# A three-helix binder on the helical face of a Bacillales sigma subunit

## The basic face and the starting contacts

An arginine dominates this site: its charged end invites an acid or a hydrogen-bonding partner, while its long carbon chain offers a surface for a greasy ring. It belongs to RNA polymerase subunit sigma from Bacillales, a member of the family of proteins that guide bacterial RNA polymerase to promoters. Every structure below is predicted, and every outcome is judged from those predicted interfaces, not from a binding experiment.

Target sequence: MQDEILVEKVKAGDEQAFRFLIERYKNDLFKALYPILRNEKDAEDVTQEVFLKIYYALPQYKSQGLKAWMTRIAINHAIDLKRKKQRQNETVLEPEVFSAIAQTGCNTIALLLRKEQREVVRHRLDEMPPNYRDVIYAYYITEKSYKQIADEQEVEVKTIEMKLYRARNWMKKHWKEDDF

Starting binder sequence: SIREELQLDFDFVQALLDEAAAIGDPKDPDRIAIAGAARHLLVVLIEEYGEEMTEEEKETFIRLRERSQALQ

Computed backbone of the complex, before any changes:
Amino acid sequence: MQDEILVEKVKAGDEQAFRFLIERYKNDLFKALYPILRNEKDAEDVTQEVFLKIYYALPQYKSQGLKAWMTRIAINHAIDLKRKKQRQNETVLEPEVFSAIAQTGCNTIALLLRKEQREVVRHRLDEMPPNYRDVIYAYYITEKSYKQIADEQEVEVKTIEMKLYRARNWMKKHWKEDDF
Amino acid sequence: SIREELQLDFDFVQALLDEAAAIGDPKDPDRIAIAGAARHLLVVLIEEYGEEMTEEEKETFIRLRERSQALQ
Repeated sequence: MQDEILVEKVKAGDEQAFRFLIERYKNDLFKALYPILRNEKDAEDVTQEVFLKIYYALPQYKSQGLKAWMTRIAINHAIDLKRKKQRQNETVLEPEVFSAIAQTGCNTIALLLRKEQREVVRHRLDEMPPNYRDVIYAYYITEKSYKQIADEQEVEVKTIEMKLYRARNWMKKHWKEDDF
Repeated sequence: SIREELQLDFDFVQALLDEAAAIGDPKDPDRIAIAGAARHLLVVLIEEYGEEMTEEEKETFIRLRERSQALQ
């Protein structure tokens, strides 16, 4: 399904379309967020918050560069949250965001998003063989080069290339059947 | 349009790099993270728009990429 069609369905309140948007982009946004937040749990929680912000902002999206547009929202939010965290408040997700979206079913979407994102991300990472998980984190989360990873693991660069290739194939095979 | 979306993204990258530079201490983790976020977005932009960038946009992209590397 093309991104433009997916976005139009989400704007129309299609909950399954929103879940599909989340599944398609959650890992990319997690990759953008983790280096800023430097905490896996915070990155998981903030990924959920970002998708709520995306949902609210979608009427303003102009149908080009969806990944860049969402990445911009994610980066802005993560930076704002780091500033708030330095003030030592326990604010997790502001209820006003959901109230401002109005009573159109946004509370239901927020609840599904929180449950689904937390459960899916944690399950997926835990299901991966440890050696694939390690290389996925090094490359996508901490954005190390193939050479840096190879040096750290004391292997050739080609070994890292093949590990990433196999890890991606493992994810493609096992994550396609998620949730049934 | 593509031209307008790229300009918004370039402006956003520029703002991130300005914020990182304003932190001052090159070893500050927040400066490093913000500059890294700018670089990450540049990677997304070349993946999404690389074949469609004008020569002026390519020049801007290269300048921003160089600045992001200098801040690290």

The arginine is target R72. In the starting model, binder D9 forms a salt bridge with it, and binder F12 lies across R72, I75 and N76. Both belong to helix 1 of the binder. Helix 2 runs beside target residues I36, I75, A68 and K67, and helix 3 completes the small fold. Each variant below is compared with the reference, meaning the best design so far.

## Helix 2 and the outer side of helix 3

The first variant carries P29->Q and A37->Y. P29 opens helix 2 with a backbone hydrogen bond to target R38; A37, mid-helix, sits against I36 and I75. The modelled interaction gets much weaker, and the reference stays. No trustworthy placement remains from which to read new contacts. Tyrosine may be too bulky for the alanine's place, though P29->Q could share the blame.

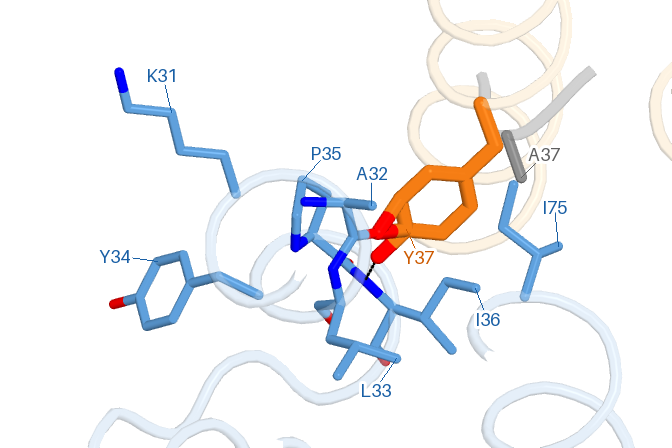
Close-up of A37->Y near target residues K31, A32, L33, Y34, P35, I36 and I75, with the old side chain gray, the new one orange and the target blue. Only one of the repeated predictions is pictured each time, with dashes for its possible hydrogen bonds; some don't hold up in repeat predictions, and the text doesn't count them.

The next variant has one mutation, R67->W, on helix 3, where the arginine has no steady target contact. It ranks higher in the predictions and becomes the reference. W67 has no steady contact either; the binder shifts, and Y49 loses its hydrogen bond to the backbone of G65. The contacts do not explain the gain.

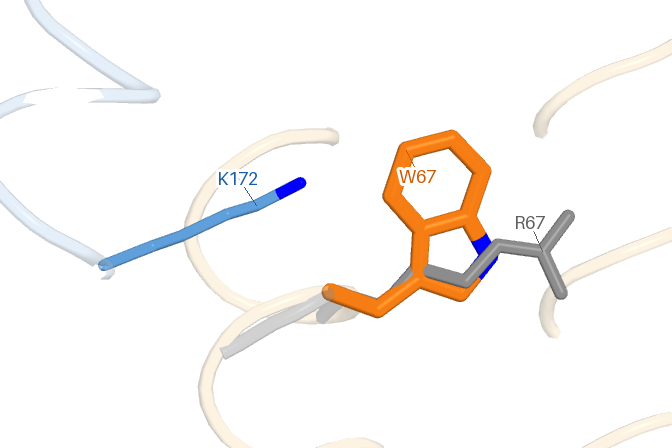
Close-up of R67->W near target residue K172, with the old binder laid onto the new pose.

K27->D and E47->I come together next. K27, in the loop before helix 2, makes no steady contact, while E47, late in helix 2, forms a salt bridge with target K67. The variant ranks far lower and is dropped. Its pose is too uncertain to show what replaces the bridge, but isoleucine has no charge to offer K67, which probably hurts.

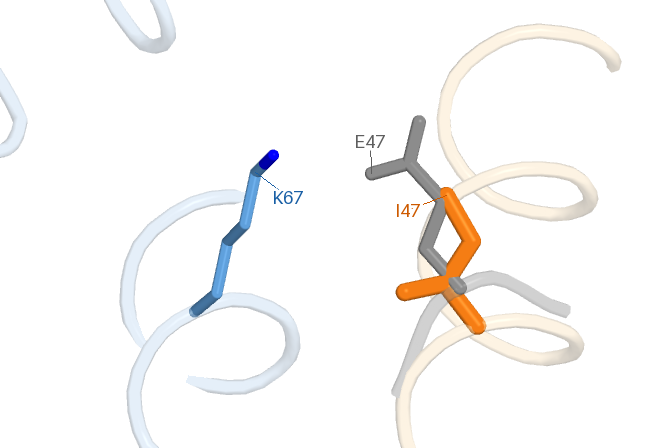
Close-up of E47->I near target residue K67.

Another variant combines K27->Y, D30->E and H40->N. In the reference, K27 is still without a steady partner, D30 forms salt bridges with R38 and K82 and a hydrogen bond to Q86, and H40 rests on K31 and A32. Predicted binding becomes much weaker, so the reference is kept. The new contacts cannot be read with confidence. D30->E preserves the charge, so charge loss there is not the answer, and the cause stays open.

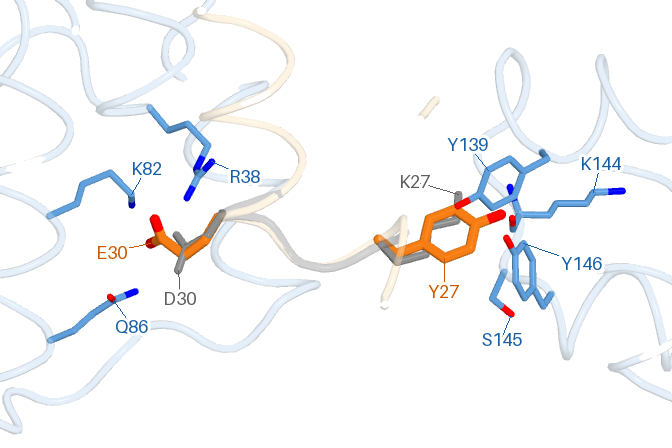
Close-up of D30->E and K27->Y near target residues R38, K82, Q86, Y139, K144, S145 and Y146, with the variant laid onto the earlier pose.

## Helix 1 beside R72 and N76

F12->Y is now tried with I46->L and E66->P. F12 covers R72, I75 and N76; I46 on helix 2 and E66 on helix 3 have no steady target contact. The modelled interaction gets weaker, and the reference holds. Y12 keeps all three neighbours and adds a hydrogen bond to the backbone of N76, while the pose shifts. Proline tends to disrupt helices, so E66->P may contribute.

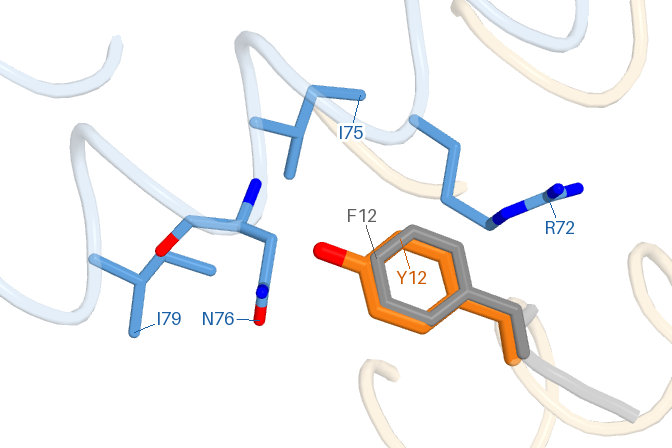
Close-up of F12->Y near target residues R72, I75, N76 and I79.

D9->T and E47->I alter two acids, one in a salt bridge with R72 and the other with K67. This variant ranks far below the reference, which is retained. Neither new side chain has a reliable position. Losing the acid opposite K67 is again a plausible cost, but the share due to D9->T cannot be separated.

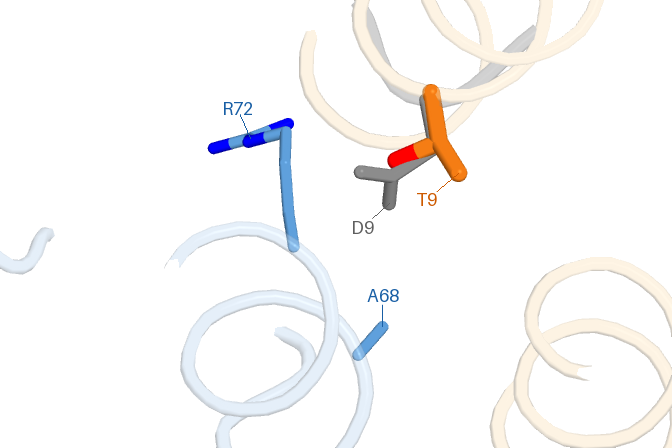
Close-up of D9->T near target residues A68 and R72, with the variant laid onto the earlier pose.

L8->I and V44->I are both small changes of shape. L8 on helix 1 lacks a steady contact, and V44 on helix 2 rests on K67 and A68. The modelled interaction gets stronger, and both mutations are carried forward. I8 now lies against R72, I44 also reaches T71, and D11 gains a salt bridge with R114, although H40 leaves K31. The extra apolar surface of I44 may help, but the two mutations are not tested apart.

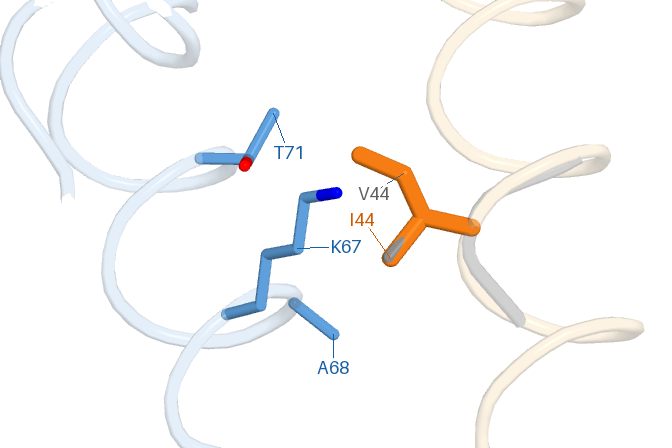
Close-up of V44->I near target residues K67, A68 and T71, with the old binder laid onto the new pose.

## R114, R83 and the tyrosine edge

Three acids of helix 1 change at once in E5->M, D11->Q and E19->S. E5 only grazes K62, Q64 and R72; D11 bridges to R114 but lies near the like-charged E143; E19 bridges to R83 and touches Q117. The variant ranks far lower and is not adopted. M5 rests on Q64, Q11 merely brushes R114, and S19 hydrogen-bonds to Q117, while E48 loses its contacts with K67. Removing three negative charges from a basic surface is a likely cost.

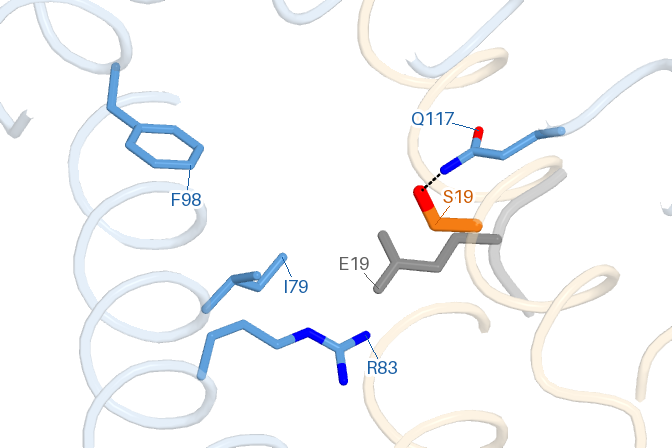
Close-up of E19->S near target residues I79, R83, F98 and Q117.

F12->Y returns with A22->R and L45->E. F12 now touches I101 as well as R72, I75 and N76; A22 lies on V120, and L45 makes slight contact with A68. The prediction is for weaker binding, and the reference remains. Y12 gains hydrogen bonds to N76 and the backbone of R72 but gives up I75 and I101, whereas positions 22 and 45 keep their neighbours. The lost apolar contact may outweigh the new polar ones.

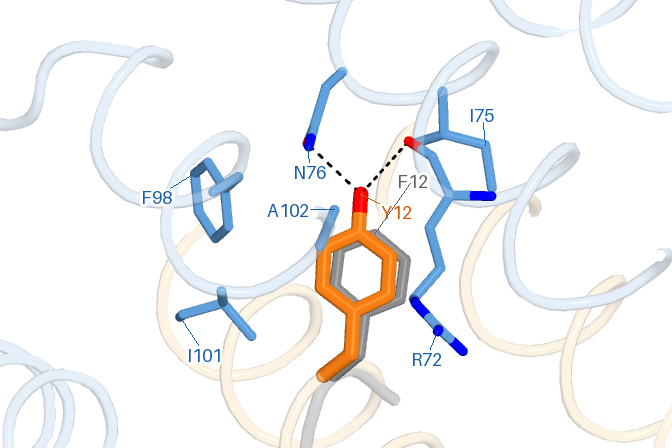
Close-up of F12->Y near target residues R72, I75, N76, F98, I101 and A102.

The mutations Q14->E, I44->E and R63->D span all three helices. Q14 touches R114 and hydrogen-bonds to the backbone of Y140; I44 covers K67, A68 and T71; R63 sits on Y139, Y140 and E143. Predicted binding is much weaker, and none of the three is kept. The new arrangement is unreliable. A charged glutamate is probably a poor replacement for the apolar contact at position 44, though its companions may matter too.

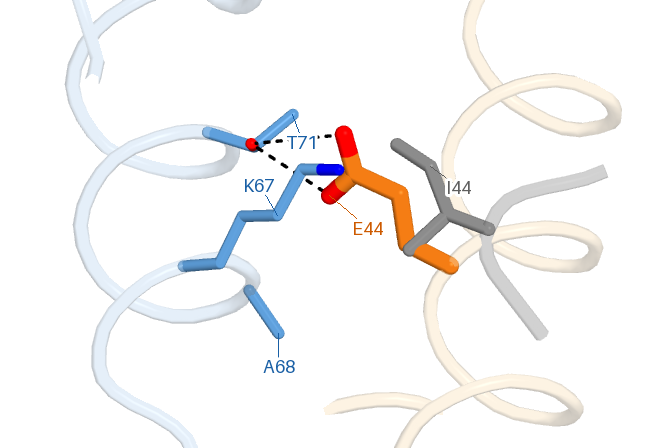
Close-up of I44->E near target residues K67, A68 and T71.

I2->V, E19->K and Y49->F follow. I2 makes a backbone hydrogen bond to Q64, E19 bridges to R83 and touches Q117, and Y49 hydrogen-bonds to the backbone of G65 and lies against it. The variant ranks level with the reference, which stays in place. V2 keeps its bond, K19 faces the like-charged R83, and F49 retains only the packing. E5 gains a salt bridge with R72 as D11 loses R114; such exchanges may balance out.

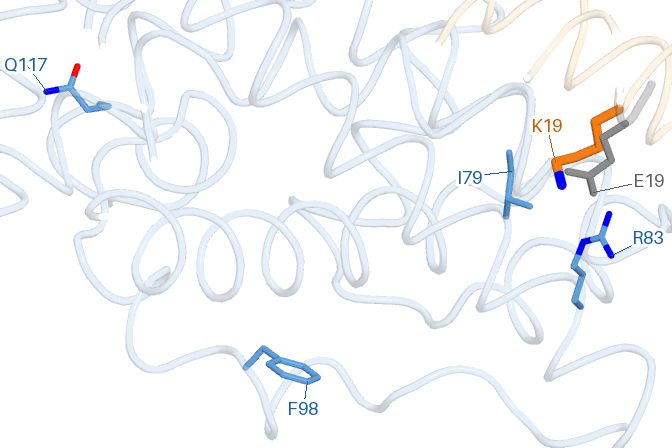
Close-up of E19->K near target residues I79, R83, F98 and Q117.

In the variant with I8->K, E19->S and I34->L, the old residues touch R72, then R83 and Q117, then, lightly, I79. The modelled interaction gets much weaker, and the mutations are discarded. None of the new side chains holds a steady contact, and D11 also loses R114. A lysine near R72 brings like charges together, a plausible penalty, but not one isolated here.

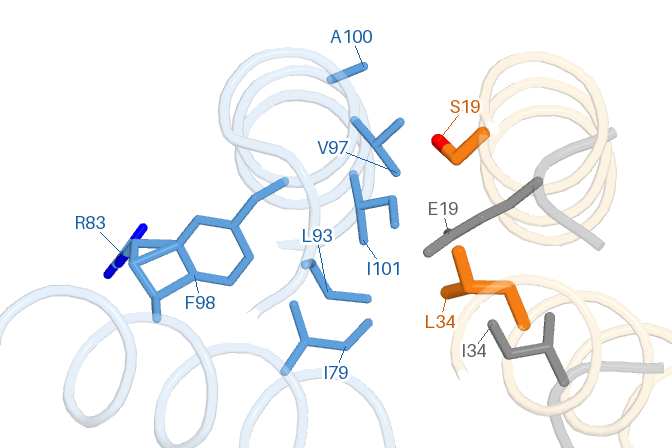
Close-up of E19->S and I34->L near target residues I79, R83, L93, V97, F98, A100 and I101.

D11->M stands alone, replacing the acid that bridges to R114 and lies near E143. The variant ranks lower, so D11 is retained. M11 finds no steady partner; the pose shifts, and contacts from A22 to V120 and R63 to Y139 disappear. Methionine cannot replace the acid's charge, which probably matters beside R114.

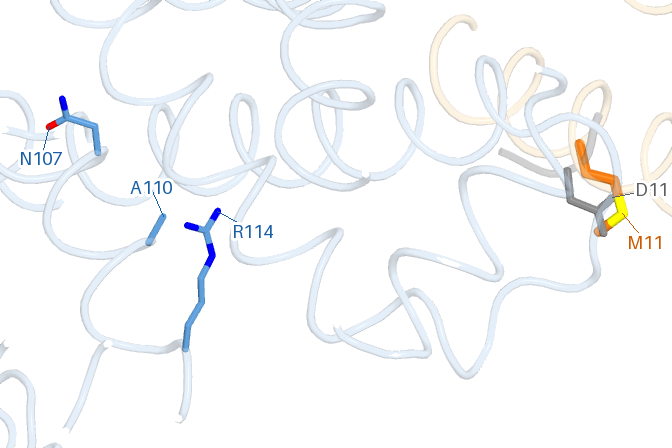
Close-up of D11->M near target residues N107, A110 and R114.

## Around I75 and the start of helix 1

E5->H, I8->L and A37->S are combined next. E5 grazes K62, Q64 and R72, I8 rests on R72, and A37 fits against I36 and I75. Predicted binding falls sharply, leaving the reference unchanged. H5 touches K62 and Q64, L8 only brushes T104, and S37 keeps I75 but not I36. Polar serine may suit this apolar spot less well, although three mutations share the result.

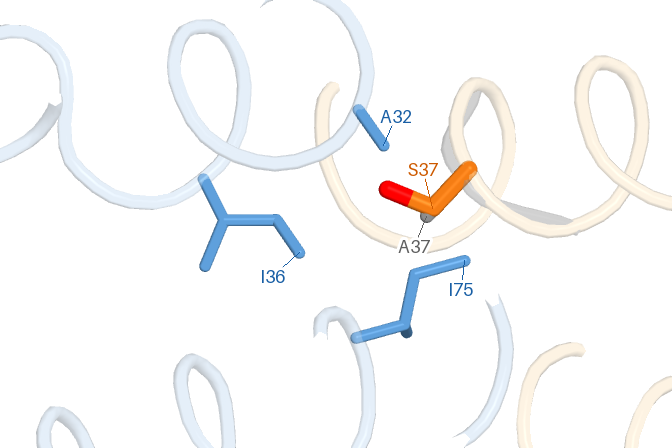
Close-up of A37->S near target residues A32, I36 and I75.

I8->Y and E47->M alter a residue lying on R72 and one now only lightly touching K67. The variant ranks far lower and goes no further. Its binding pose is unreliable. Methionine, like isoleucine before it, gives K67 no opposite charge, which may be part of the cause.

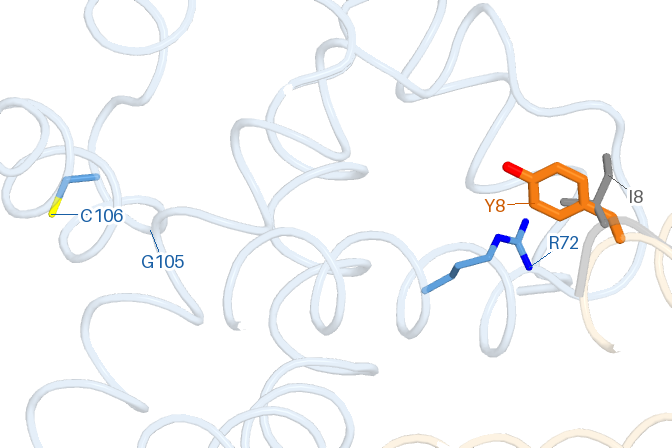
Close-up of I8->Y near target residues R72, G105 and C106.

F12->E is paired with G24->V. F12 spans R72, I75, N76 and I101, while G24, in the loop after helix 1, lightly meets R124 and F180. The modelled interaction gets much weaker, and both residues are restored. No dependable new contacts can be described. A charged side chain is likely to sit poorly beside I75 and I101, but G24->V is not excluded.

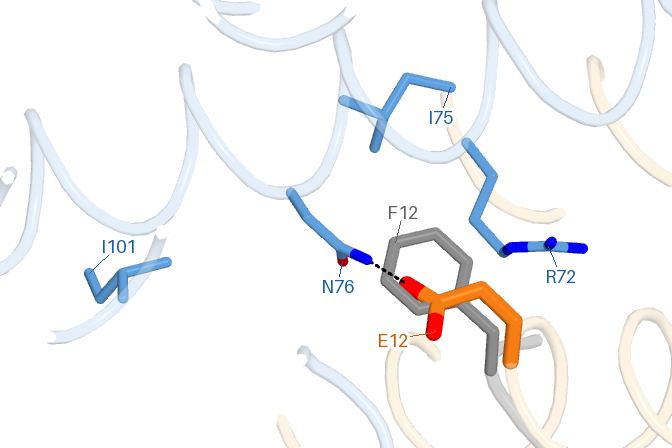
Close-up of F12->E near target residues R72, I75, N76 and I101.

I2->V appears again, now with D9->N. I2 bonds to Q64 through its backbone, and D9 forms the salt bridge with R72. This variant ranks higher and becomes the new reference. V2 keeps the backbone bond; N9 hydrogen-bonds to R72 and lies against it, while D11 loses its bridge to R114. Asparagine can still serve R72 without a charge, but that alone does not explain the improvement.

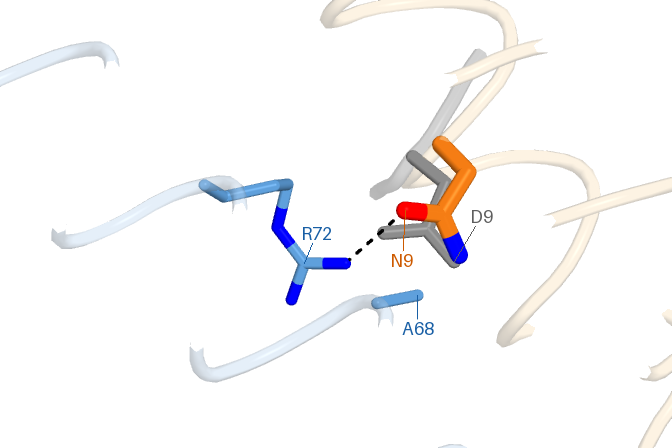
Close-up of D9->N near target residues A68 and R72.

## Outer positions of helices 2 and 3

L45->V, I62->T and Q69->E involve one residue of helix 2 and two of helix 3. L45 makes slight contact with A68; I62 and Q69 have no steady target contact. The modelled interaction gets stronger, and all three mutations are accepted. None of the new residues has a steady contact, but D18 gains a salt bridge with R114 and E66 rests on Y140. Any benefit therefore seems indirect, and its source among the three is unknown.

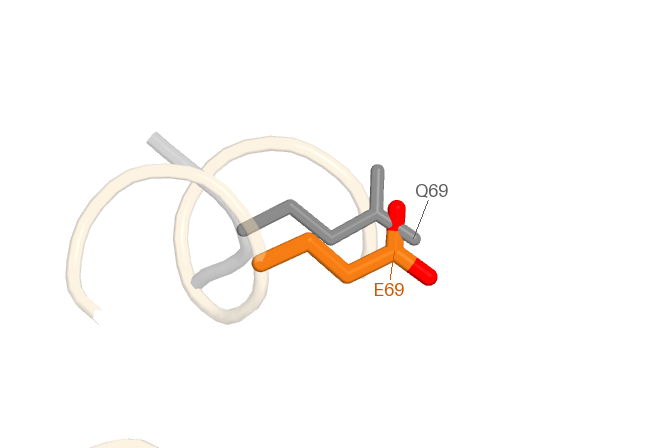
Close-up of Q69->E, with the old binder laid onto the new pose and no target residue close enough to be drawn.

This last variant is the overall best, and it is predicted to bind far more strongly than the start. It carries I2->V, L8->I, D9->N, V44->I, L45->V, I62->T, R67->W and Q69->E.

Final binder sequence: SVREELQINFDFVQALLDEAAAIGDPKDPDRIAIAGAARHLLVIVIEEYGEEMTEEEKETFTRLREWSEALQ

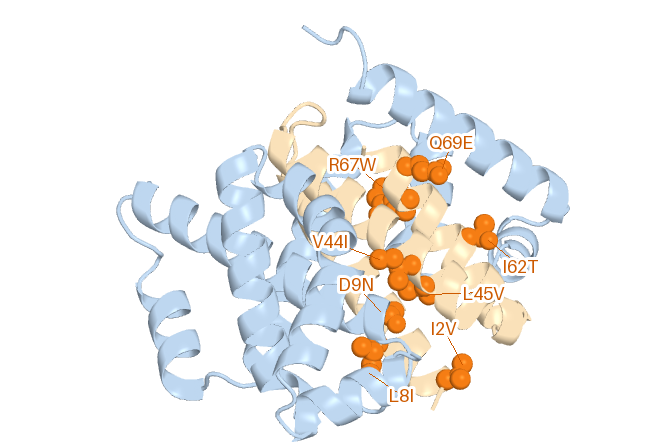
The whole final complex, with the target pale blue, the binder pale orange and the side chains that differ from the start shown as orange spheres.

## What this target wants from a binder

The predictions favor an apolar core along helices 1 and 2. Position 12 wants phenylalanine over R72, I75 and N76: tyrosine accompanies two weaker variants and glutamate a much weaker one, always with other mutations. Position 37 favors small, apolar alanine against I36 and I75, since both tyrosine and serine appear in much weaker company. Isoleucine suits position 44 over K67, A68 and T71, and position 8 beside R72.

Around that core, the basic target rim favors acids, with exceptions. E47 opposite K67 is the most consistent case, as every variant that replaces it ranks far lower, though never by that mutation alone. D30 pairs with R38 in the final model. D11 is worth keeping, since D11->M weakens the prediction by itself, yet its bridge to R114 can vanish in a better design. E19 faces R83, but a variant with lysine there holds level, so its need is uncertain. At position 9, asparagine serves R72 well enough to be kept.

On helix 3, tryptophan at position 67 is the clearest single gain; in the final model it lies against I136, Y140, I141 and M171, contacts absent when it was introduced. Nearby, E66 pairs with R168, and R63 covers Y139 and Y140.

The predictions advise against bulk or polarity at position 37, charge at positions 12 and 44, and loss of the acid facing K67.